Client: The target is a sigma factor-like helix-turn-helix DNA-binding protein from Weissella confusa.

Target sequence: MVEALSVLPDIERKVILLKYIQVLQWFAVSDRLHLSERRLQQIMHKALNDFGIAYSETLREKPQERL

Starting antibody Fv: VH: QVQLQETGGGLVQPGGSMKISCVTSGFTFNYDAASWVRQSPGKGLEWVAEIFHLGGEVTTYYAPSVKGRFTVSRDDSQNMVYLQMNNLRAEDTGIYYCAQDEGDIGGMAYWGQGTTVTVSS VL: DIVLTQTPLTLPVSPGQRATISCRASQSLKDYDDDQLNWYQQKPGQPPKLLVHAANNVVSGVPARFSGSGSGTDFTLTIHPVEPEDFATYYCQQGLGNVLTFGGGTKLEIK

Predicted structure:
């Protein structure tokens, strides 16, 4: 999990951390990062894809519980 | 292959209401943003509204010219996007296109053929 | 709203020549990594077709004679060489804000 997050582009990691770790509402993420919600959607779409690739590589190196 | 198809256009009187629909077929991007874009005869493109999912929440935005009169909605189980248009004006006349983004590229990659809405006495 | 001003309104060119279409934004379209500007082609009786996204990324299947350039507030679509099938109207569109806007269009005409 943490290893997969560490390889993401900075903006993708920031959006994930603000939304899902700090549990901010989307409007607050938008204000904090100075990004429109449309841009956040596009960034999240890319982040989920990038995270899925990175997480799969982590599972191959350390066979662990899959999501 | 992705295809979009608009339906429901026609003639309506000023002050009237109309609902138009967009159905997708083939490979669909229900997560990606869907937009309504209109074009008056002989004029340019005007973005009207959009709807997208953001972290499991449905989000909508409207052009100032239609905000408060138009409502965009979706039915993901039927691959439908709708535009409810109330209190219609002559300047709302035009061809209404349904458009959809593809993945993270941020542009409207898929377009329907359009449906014509005419607001006239 | 972000205003996009396209110039020229009409661009007469001959096949084989270079066409240069300008789009100027009322504010910078840059966010984080990219400029949030797209280009579309529209032929009569057809919906628009996406050509370029994020200012300079040409969409797969679009001919190599199309290119996008620019940054911040000033953007250019270039067609070189112009082919007969390229005579159409071209629109820029910004995706930076929650309210999207199009430019007024540039009609590419046979000279």
């Amino acid at each position: 999990m943490v290893e997969a997050l560490s390889v993401l582009p900075d903006i993708e990691r920031k959006v994930i951390l603000l939304k899902y770790i700090q549990v901010l509402q989307w409007f607050a993420v938008s204000d904090r990062l100075h990004l429109s919600e449309r841009r956040l959607q596009q960034i999240m779409h890319k982040a989920l894809n990038d995270f899925g690739i990175a997480y799969s590589e982590t599972l191959r190196e350390k066979p662990q519980e899959r999501l | 292959q992705v295809q979009l198809q608009e339906t429901g256009g026609g003639l309506v009187q000023p002050g009237g209401s109309m609902k138009i629909s967009c159905v997708t077929s083939g490979f669909t991007f229900n997560y990606d943003a869907a937009s309504w874009v209109r074009q008056s005869p002989g004029k340019g493109l005007e973005w009207v509204a959009e709807i997208f999912h953001l972290g499991g929440e449905v989000t909508t935005y409207y052009a100032p010219s239609v905000k408060g009169r138009f409502t965009v909605s979706r039915d993901d189980s039927q691959n439908m996007v709708y535009l409810q248009m109330n209190n219609l004006r002559a300047e709302d006349t035009g061809i209404y296109y349904c458009a959809q983004d593809e993945g993270d590229i941020g542009g409207m990659a898929y377009w329907g053929q359009g449906t014509t809405v005419t607001v006239s006495s | 709203d972000i205003v996009l001003t396209q110039t020229p309104l009409t661009l007469p060119v001959s096949p084989g020549q270079r066409a240069t279409i300008s789009c100027r934004a009322s504010q910078s379209l840059k966010d984080y990594d990219d400029d949030q500007l797209n280009w579309y082609q529209q032929k009569p009786g057809q919906p628009p077709k996406l050509l370029v996204h994020a200012a300079n990324n040409v969409v797969s299947g679009v001919p190599a004679r199309f290119s996008g350039s620019g940054s911040g507030t000033d953007f250019t679509l270039t067609i070189h060489p112009v082919e007969p099938e390229d005579f159409a109207t071209y629109y820029c569109q910004q995706g930076l804000g929650n309210v999207l806007t199009f430019g007024g269009g540039t009609k590419l005409e046979i000279k």

Consultant: Every structure, gain, loss and neutral result here is computed rather than measured.

Client: Say we engineered H:Gly103 to Ser, L:Gly97 to Tyr and L:Leu100 to Phe, numbering each chain sequentially. On the target, whose residues go unprefixed, the first grazes His45, the second grazes Ser36 and Arg38, and the third rests against Arg38. Gain, loss or no real change?

Consultant: A predicted loss, so the start remains the working design. H:Ser103 hydrogen-bonds to His45, but L:Leu96 loses its backbone bond to Ser36, perhaps because the aromatics crowd that loop.

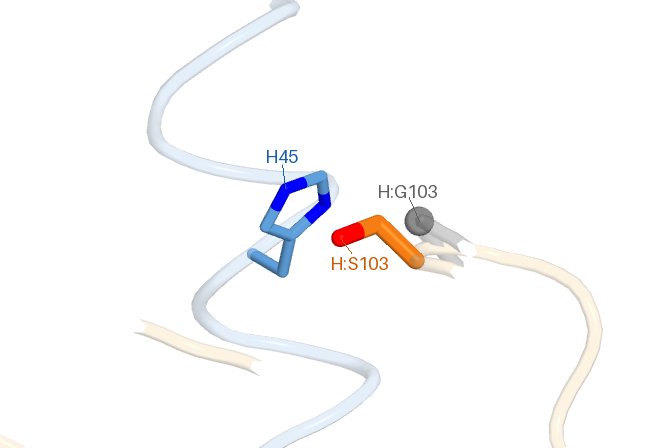
H:Gly103 to Ser beside His45, with old side chains gray, new ones orange and target residues blue. Only one of the repeated predictions is pictured each time, with dashes for its possible hydrogen bonds; some don't hold up in repeat predictions, and the text doesn't count them.

Client: Would H:Ala33 to Ser, H:Gly55 to Trp and L:Gln36 to Trp hurt? The alanine brushes Gln41, the glycine brushes Tyr20 and Trp26, and the glutamine lies against Arg39.

Consultant: Yes, they're predicted to hurt. The tryptophans meet Leu48 and Arg39, but the binder shifts, losing backbone bonds to Gln41 and Trp26, possibly to accommodate their bulk.

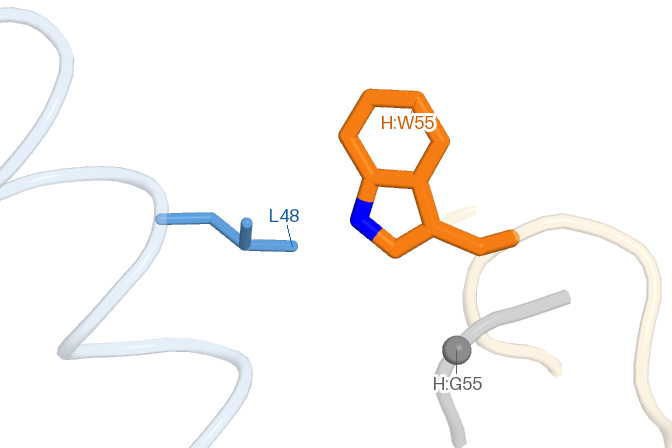
H:Gly55 to Trp beside Leu48.

Client: Which direction does binding move with L:Gly95 to Thr and L:Leu96 to Asp? The glycine skims Arg38 and Arg39; the leucine's backbone bonds to Ser36.

Consultant: Upward, by prediction, making this the working design. L:Thr95 adds a backbone bond to Arg38, L:Asp96 keeps Ser36, and a shift brings H:Leu54 against Met44 and His45. Negative charge may suit the nearby arginines.

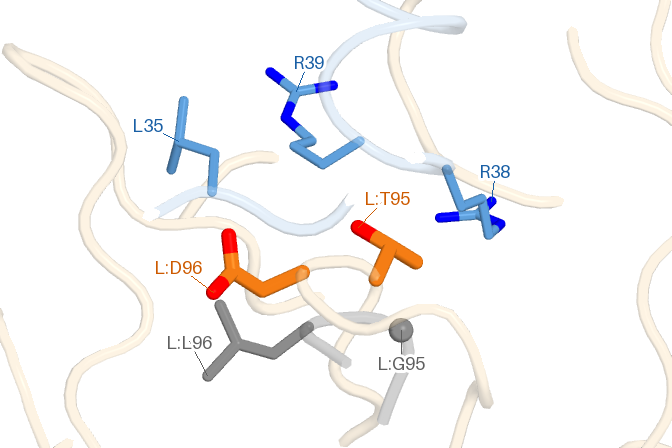
L:Gly95 to Thr and L:Leu96 to Asp near Leu35, Arg38 and Arg39.

Client: Say we made H:Leu54 to Ile and L:Asp31 to Tyr. The leucine contacts Gln41, Met44 and His45; the aspartate touches Leu35 and salt-bridges Arg39. Gain, loss or neither?

Consultant: A large predicted loss. No reliable pose emerges, so blaming the removed charge is only a guess.

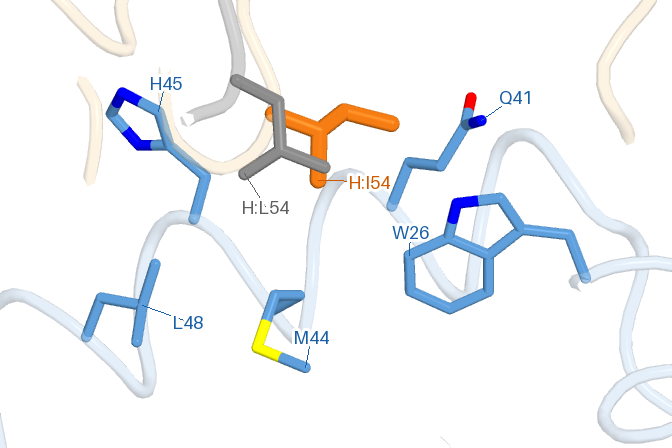
H:Leu54 to Ile, overlaid on the earlier pose near Gln41, Met44 and His45.

Client: Would H:Tyr31 to Trp and L:Leu100 to Trp hurt? The tyrosine's backbone bonds to His45; the leucine contacts Arg38.

Consultant: Yes, they should. L:Trp100 keeps Arg38, but H:Trp31 has no lasting contact in the shifted complex. The larger rings may fit poorly.

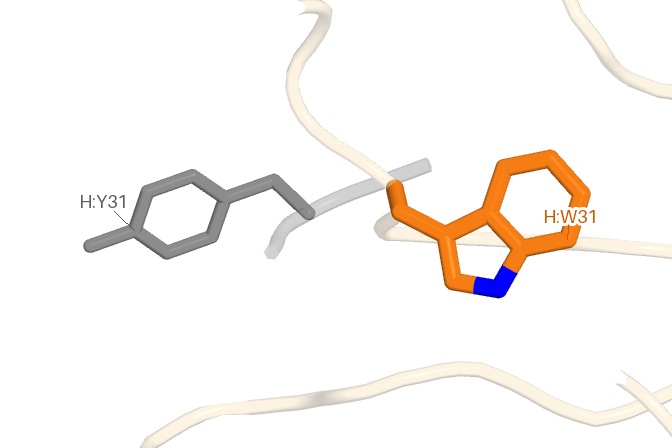
H:Tyr31 to Trp, with no target residue close enough to draw.

Client: Which way with H:Leu54 to Tyr and L:Tyr32 to Leu? The leucine contacts Gln41, Met44 and His45; the tyrosine touches Asp10 and Ile11 and hydrogen-bonds to Lys14.

Consultant: Sharply downward, in the prediction. H:Tyr54 only grazes the target, and L:Leu32 keeps just Ile11, suggesting poorer packing at both sites.

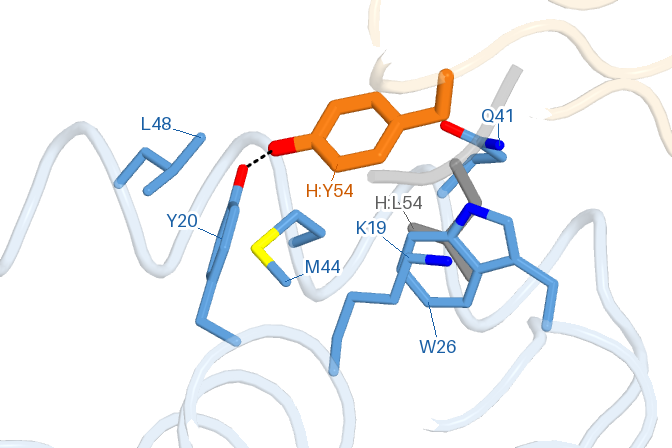
H:Leu54 to Tyr near Gln41, Met44 and Leu48.

Client: Say we engineered L:Lys30 to Tyr, L:Asp31 to Asn and L:Leu100 to Phe. The originals respectively brush Leu35, salt-bridge Arg39 and contact Arg38. Gain, loss or neither?

Consultant: A large predicted loss. L:Tyr30 finds no stable partner, and the pose moves. L:Asn31 touches Leu35 but, being neutral, forfeits the salt bridge, a plausible cause.

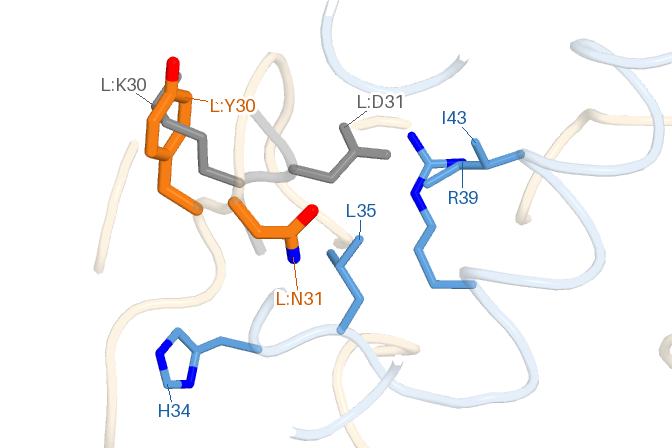
L:Asp31 to Asn and L:Lys30 to Tyr near Leu35 and Arg39.

Client: Would H:Ala33 to Pro, L:Asp96 to Asn and L:Leu100 to Tyr hurt? The alanine skims Gln42, the aspartate's backbone bonds to Ser36, and the leucine contacts Arg38.

Consultant: No, no real effect is predicted, and the working design stays. Both light-chain contacts fade, but H:Pro33 and H:Phe52 settle against Arg38, perhaps compensating.

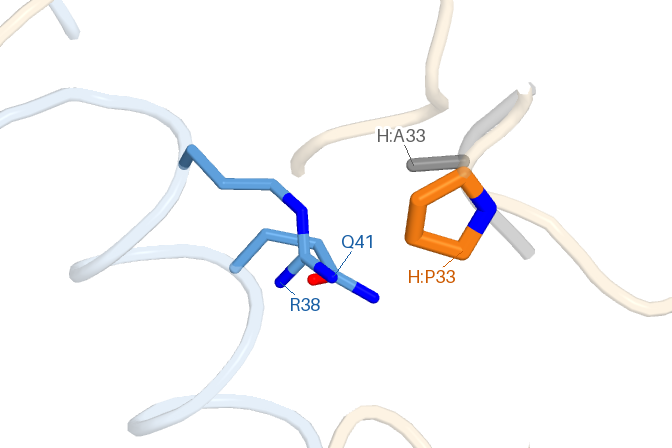
H:Ala33 to Pro near Arg38 and Gln41.

Client: Which direction with H:Tyr31 to Glu, H:Leu54 to Ile and L:Tyr32 to Arg? The first bonds to His45, the second contacts Gln41, Met44 and His45, and the third meets Asp10, Ile11 and Lys14.

Consultant: Downward, as modelled. Both heavy-chain positions lose His45, and L:Arg32 retains only Ile11. The thinner interface probably explains it.

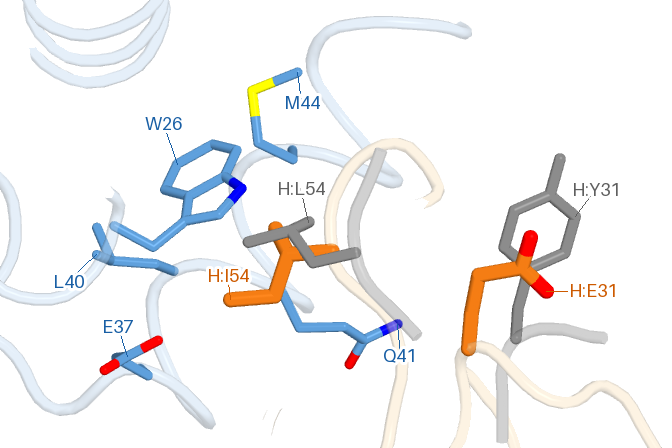
H:Leu54 to Ile and H:Tyr31 to Glu, with Trp26, Gln41 and Met44.

Client: Say we combined H:Leu54 to Ile, L:Thr95 to Lys and L:Gly97 to Ala. The leucine has those same contacts, the threonine's backbone bonds to Arg38, and the glycine grazes Ser36 and Arg38. Gain, loss or neither?

Consultant: A large predicted loss, without a trustworthy structure to explain it. Lysine might be repelled by Arg38.

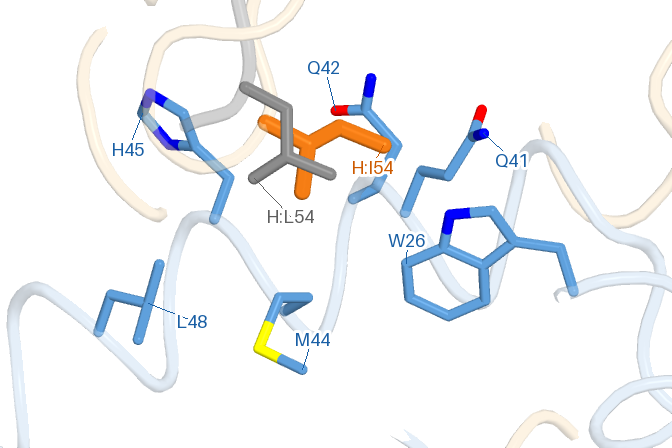
H:Leu54 to Ile, overlaid on the earlier pose beside Gln41, Met44 and His45.

Client: Would L:Thr95 to Tyr and L:Leu100 to Phe hurt? Both currently engage Arg38.

Consultant: Yes, weaker binding is expected. L:Phe100 keeps Arg38, but L:Tyr95 loses the backbone bond and the binder shifts. Two rings may overcrowd this spot.

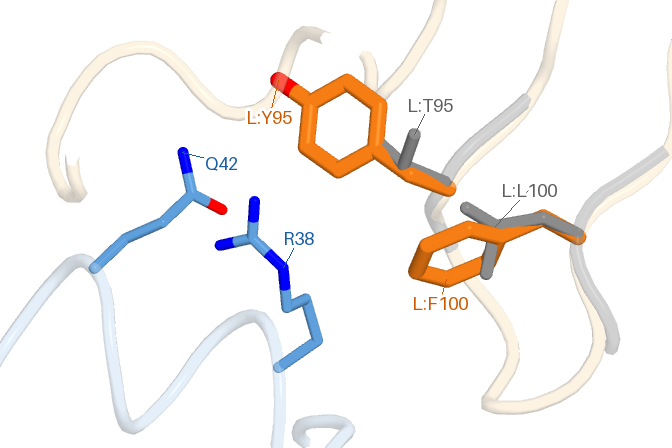
L:Thr95 to Tyr and L:Leu100 to Phe near Arg38 and Gln42.

Client: Which way with H:Asp104 to Gly, L:Asn98 to Asp and L:Leu100 to Val? The aspartate bonds to His45 and touches Lys46, the asparagine bonds to the Glu37 and Arg38 backbone, and the leucine contacts Arg38.

Consultant: Upward, by prediction; this variant becomes the working design. H:Gly104 makes only glancing contact, while L:Asp98 and L:Val100 hold Arg38. An acid and a compact neighbor may suit that arginine, though no substitution is isolated.

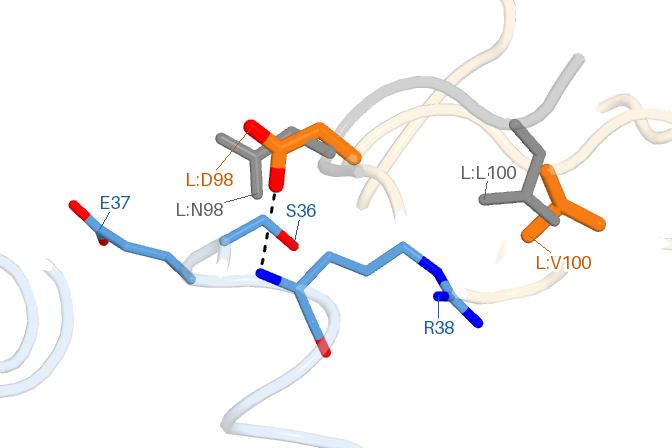
L:Asn98 to Asp and L:Leu100 to Val near Ser36, Glu37 and Arg38.

Client: Say we engineered H:Tyr31 to Asn, H:Asp32 to Ser and L:Gly97 to Ser. The tyrosine bonds to His45 and touches Leu48, the aspartate brushes His45, and the glycine's backbone now bonds to Arg38. Gain, loss or neither?

Consultant: A predicted gain, and all three carry forward. Those contacts persist, while H:Glu57 gains a salt bridge to Lys19 and H:Phe52 meets Arg38, so the benefit may be indirect.

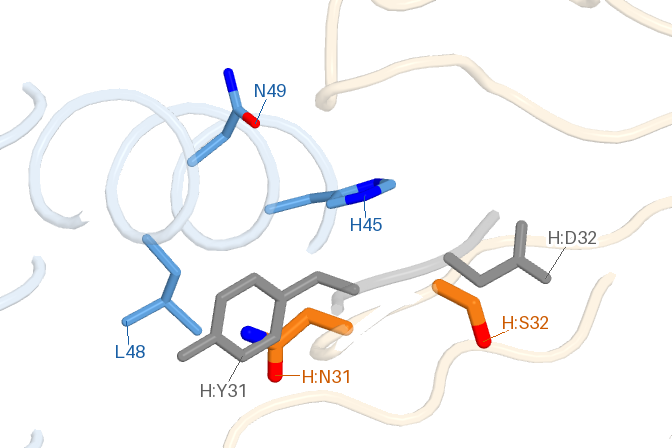
H:Tyr31 to Asn and H:Asp32 to Ser near His45, Leu48 and Asn49.

Client: Would H:Phe52 to Trp, H:Gly104 to Thr and L:Asp96 to Arg hurt? The phenylalanine contacts Arg38, Gln41 and Gln42; the glycine skims Gln42, His45 and Lys46; the aspartate skims Ser36 and Arg39.

Consultant: Yes, they're predicted to hurt badly. H:Trp52 trades Arg38 for His45. L:Arg96 makes a backbone bond to Ser36, but its charge probably opposes the target's arginines.

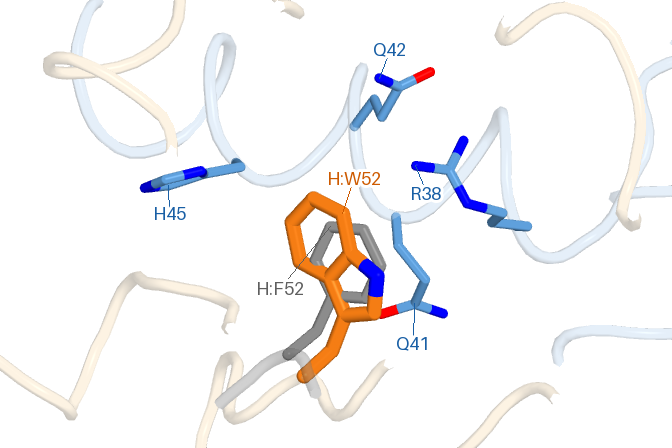
H:Phe52 to Trp among Arg38, Gln41, Gln42 and His45.

Client: Which direction with H:Phe52 to Tyr, H:Gly103 to Trp and H:Gly106 to Pro? The phenylalanine sits as before; the first glycine grazes His45, Lys46 and Asn49, the second Gln42.

Consultant: Downward, as modelled. H:Trp103 gains a backbone bond to Asn49, but H:Tyr52 loses Arg38, which may matter more.

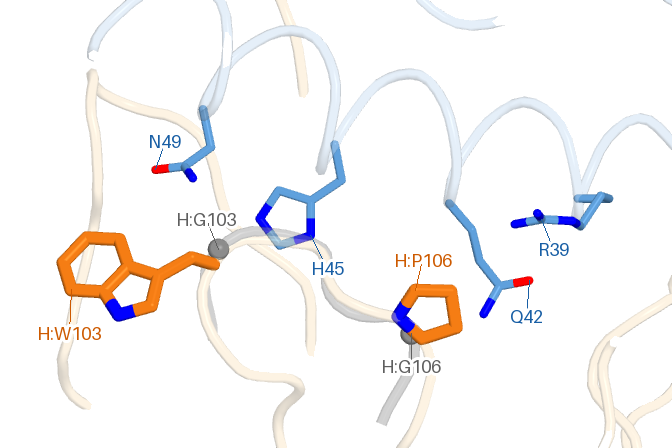
H:Gly103 to Trp and H:Gly106 to Pro near Arg39, Gln42, His45 and Asn49.

Client: Say we made H:Ala33 to Tyr and H:Glu57 to Asp. The alanine brushes His45; the glutamate salt-bridges Lys19 and hydrogen-bonds to Trp26. Gain, loss or neither?

Consultant: A large predicted loss. H:Tyr33 leans on His45, but H:Asp57 loses both partners. One carbon shorter, it probably cannot reach them.

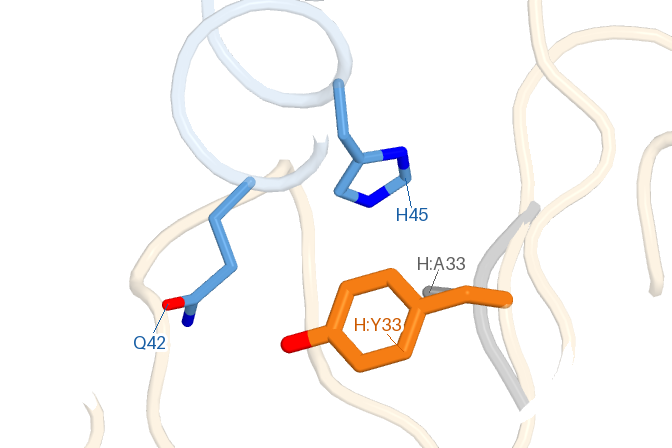
H:Ala33 to Tyr near Gln42 and His45.

Client: Would H:Gly104 to Asp, L:Tyr32 to Val and L:Asp96 to Val hurt? The glycine skims Gln42, His45 and Lys46, the tyrosine contacts Ile11 and Leu35, and the aspartate skims Ser36 and Arg39.

Consultant: Yes, a large drop is expected. Yet H:Asp104 bonds to His45 and Lys46, L:Val32 keeps both partners, and L:Val96 bonds to Ser36. These contacts don't explain it; losses elsewhere, including H:Glu57's bond to Trp26, may contribute.

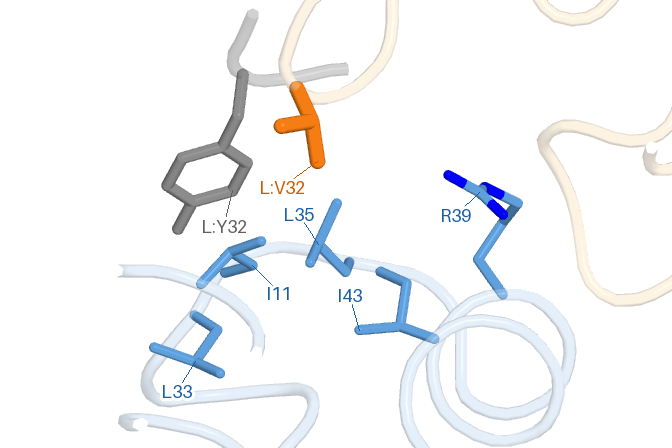
L:Tyr32 to Val near Ile11 and Leu35.

Client: Which design is best overall?

Consultant: The working design, predicted to bind far better than the start. It carries H:Asn31, H:Ser32, H:Gly104, L:Thr95, L:Asp96, L:Ser97, L:Asp98 and L:Val100.

Final sequence: VH: QVQLQETGGGLVQPGGSMKISCVTSGFTFNNSAASWVRQSPGKGLEWVAEIFHLGGEVTTYYAPSVKGRFTVSRDDSQNMVYLQMNNLRAEDTGIYYCAQDEGGIGGMAYWGQGTTVTVSS VL: DIVLTQTPLTLPVSPGQRATISCRASQSLKDYDDDQLNWYQQKPGQPPKLLVHAANNVVSGVPARFSGSGSGTDFTLTIHPVEPEDFATYYCQQTDSDVVTFGGGTKLEIK

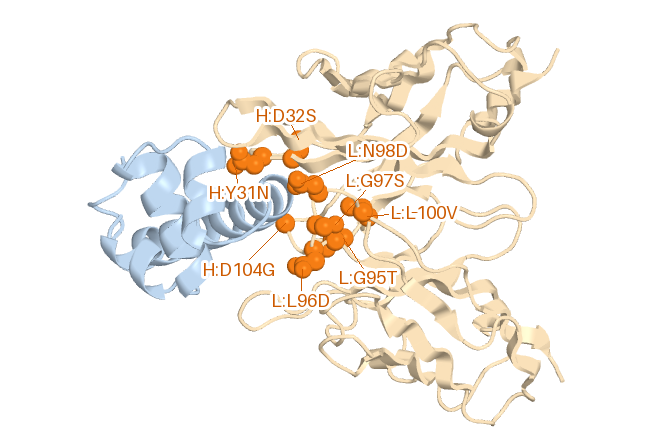
The final complex, with the target pale blue, the binder pale orange and substituted side chains as orange spheres.

Client: What does this target want from a binder?

Consultant: The predictions favor acids facing its basic residues: H:Glu50 and L:Asp98 at Arg38, L:Asp31 at Arg39, and the long H:Glu57 at Lys19. Arg38 is the hub, also taking backbone bonds from L:Thr95 and L:Ser97 and packing from compact L:Val100 and aromatic H:Phe52 and H:Tyr61. They also favor aliphatic H:Leu54 against Gln41, Met44 and His45, and the L:Tyr32 ring against Ile11 and Leu35.

They disfavor neutralizing L:Asp31, shortening H:Glu57, replacing H:Phe52 or H:Leu54, and adding positive charge near Arg38. No variant introducing an aromatic improves predicted binding. Because substitutions always come in groups, each single-position preference remains an inference.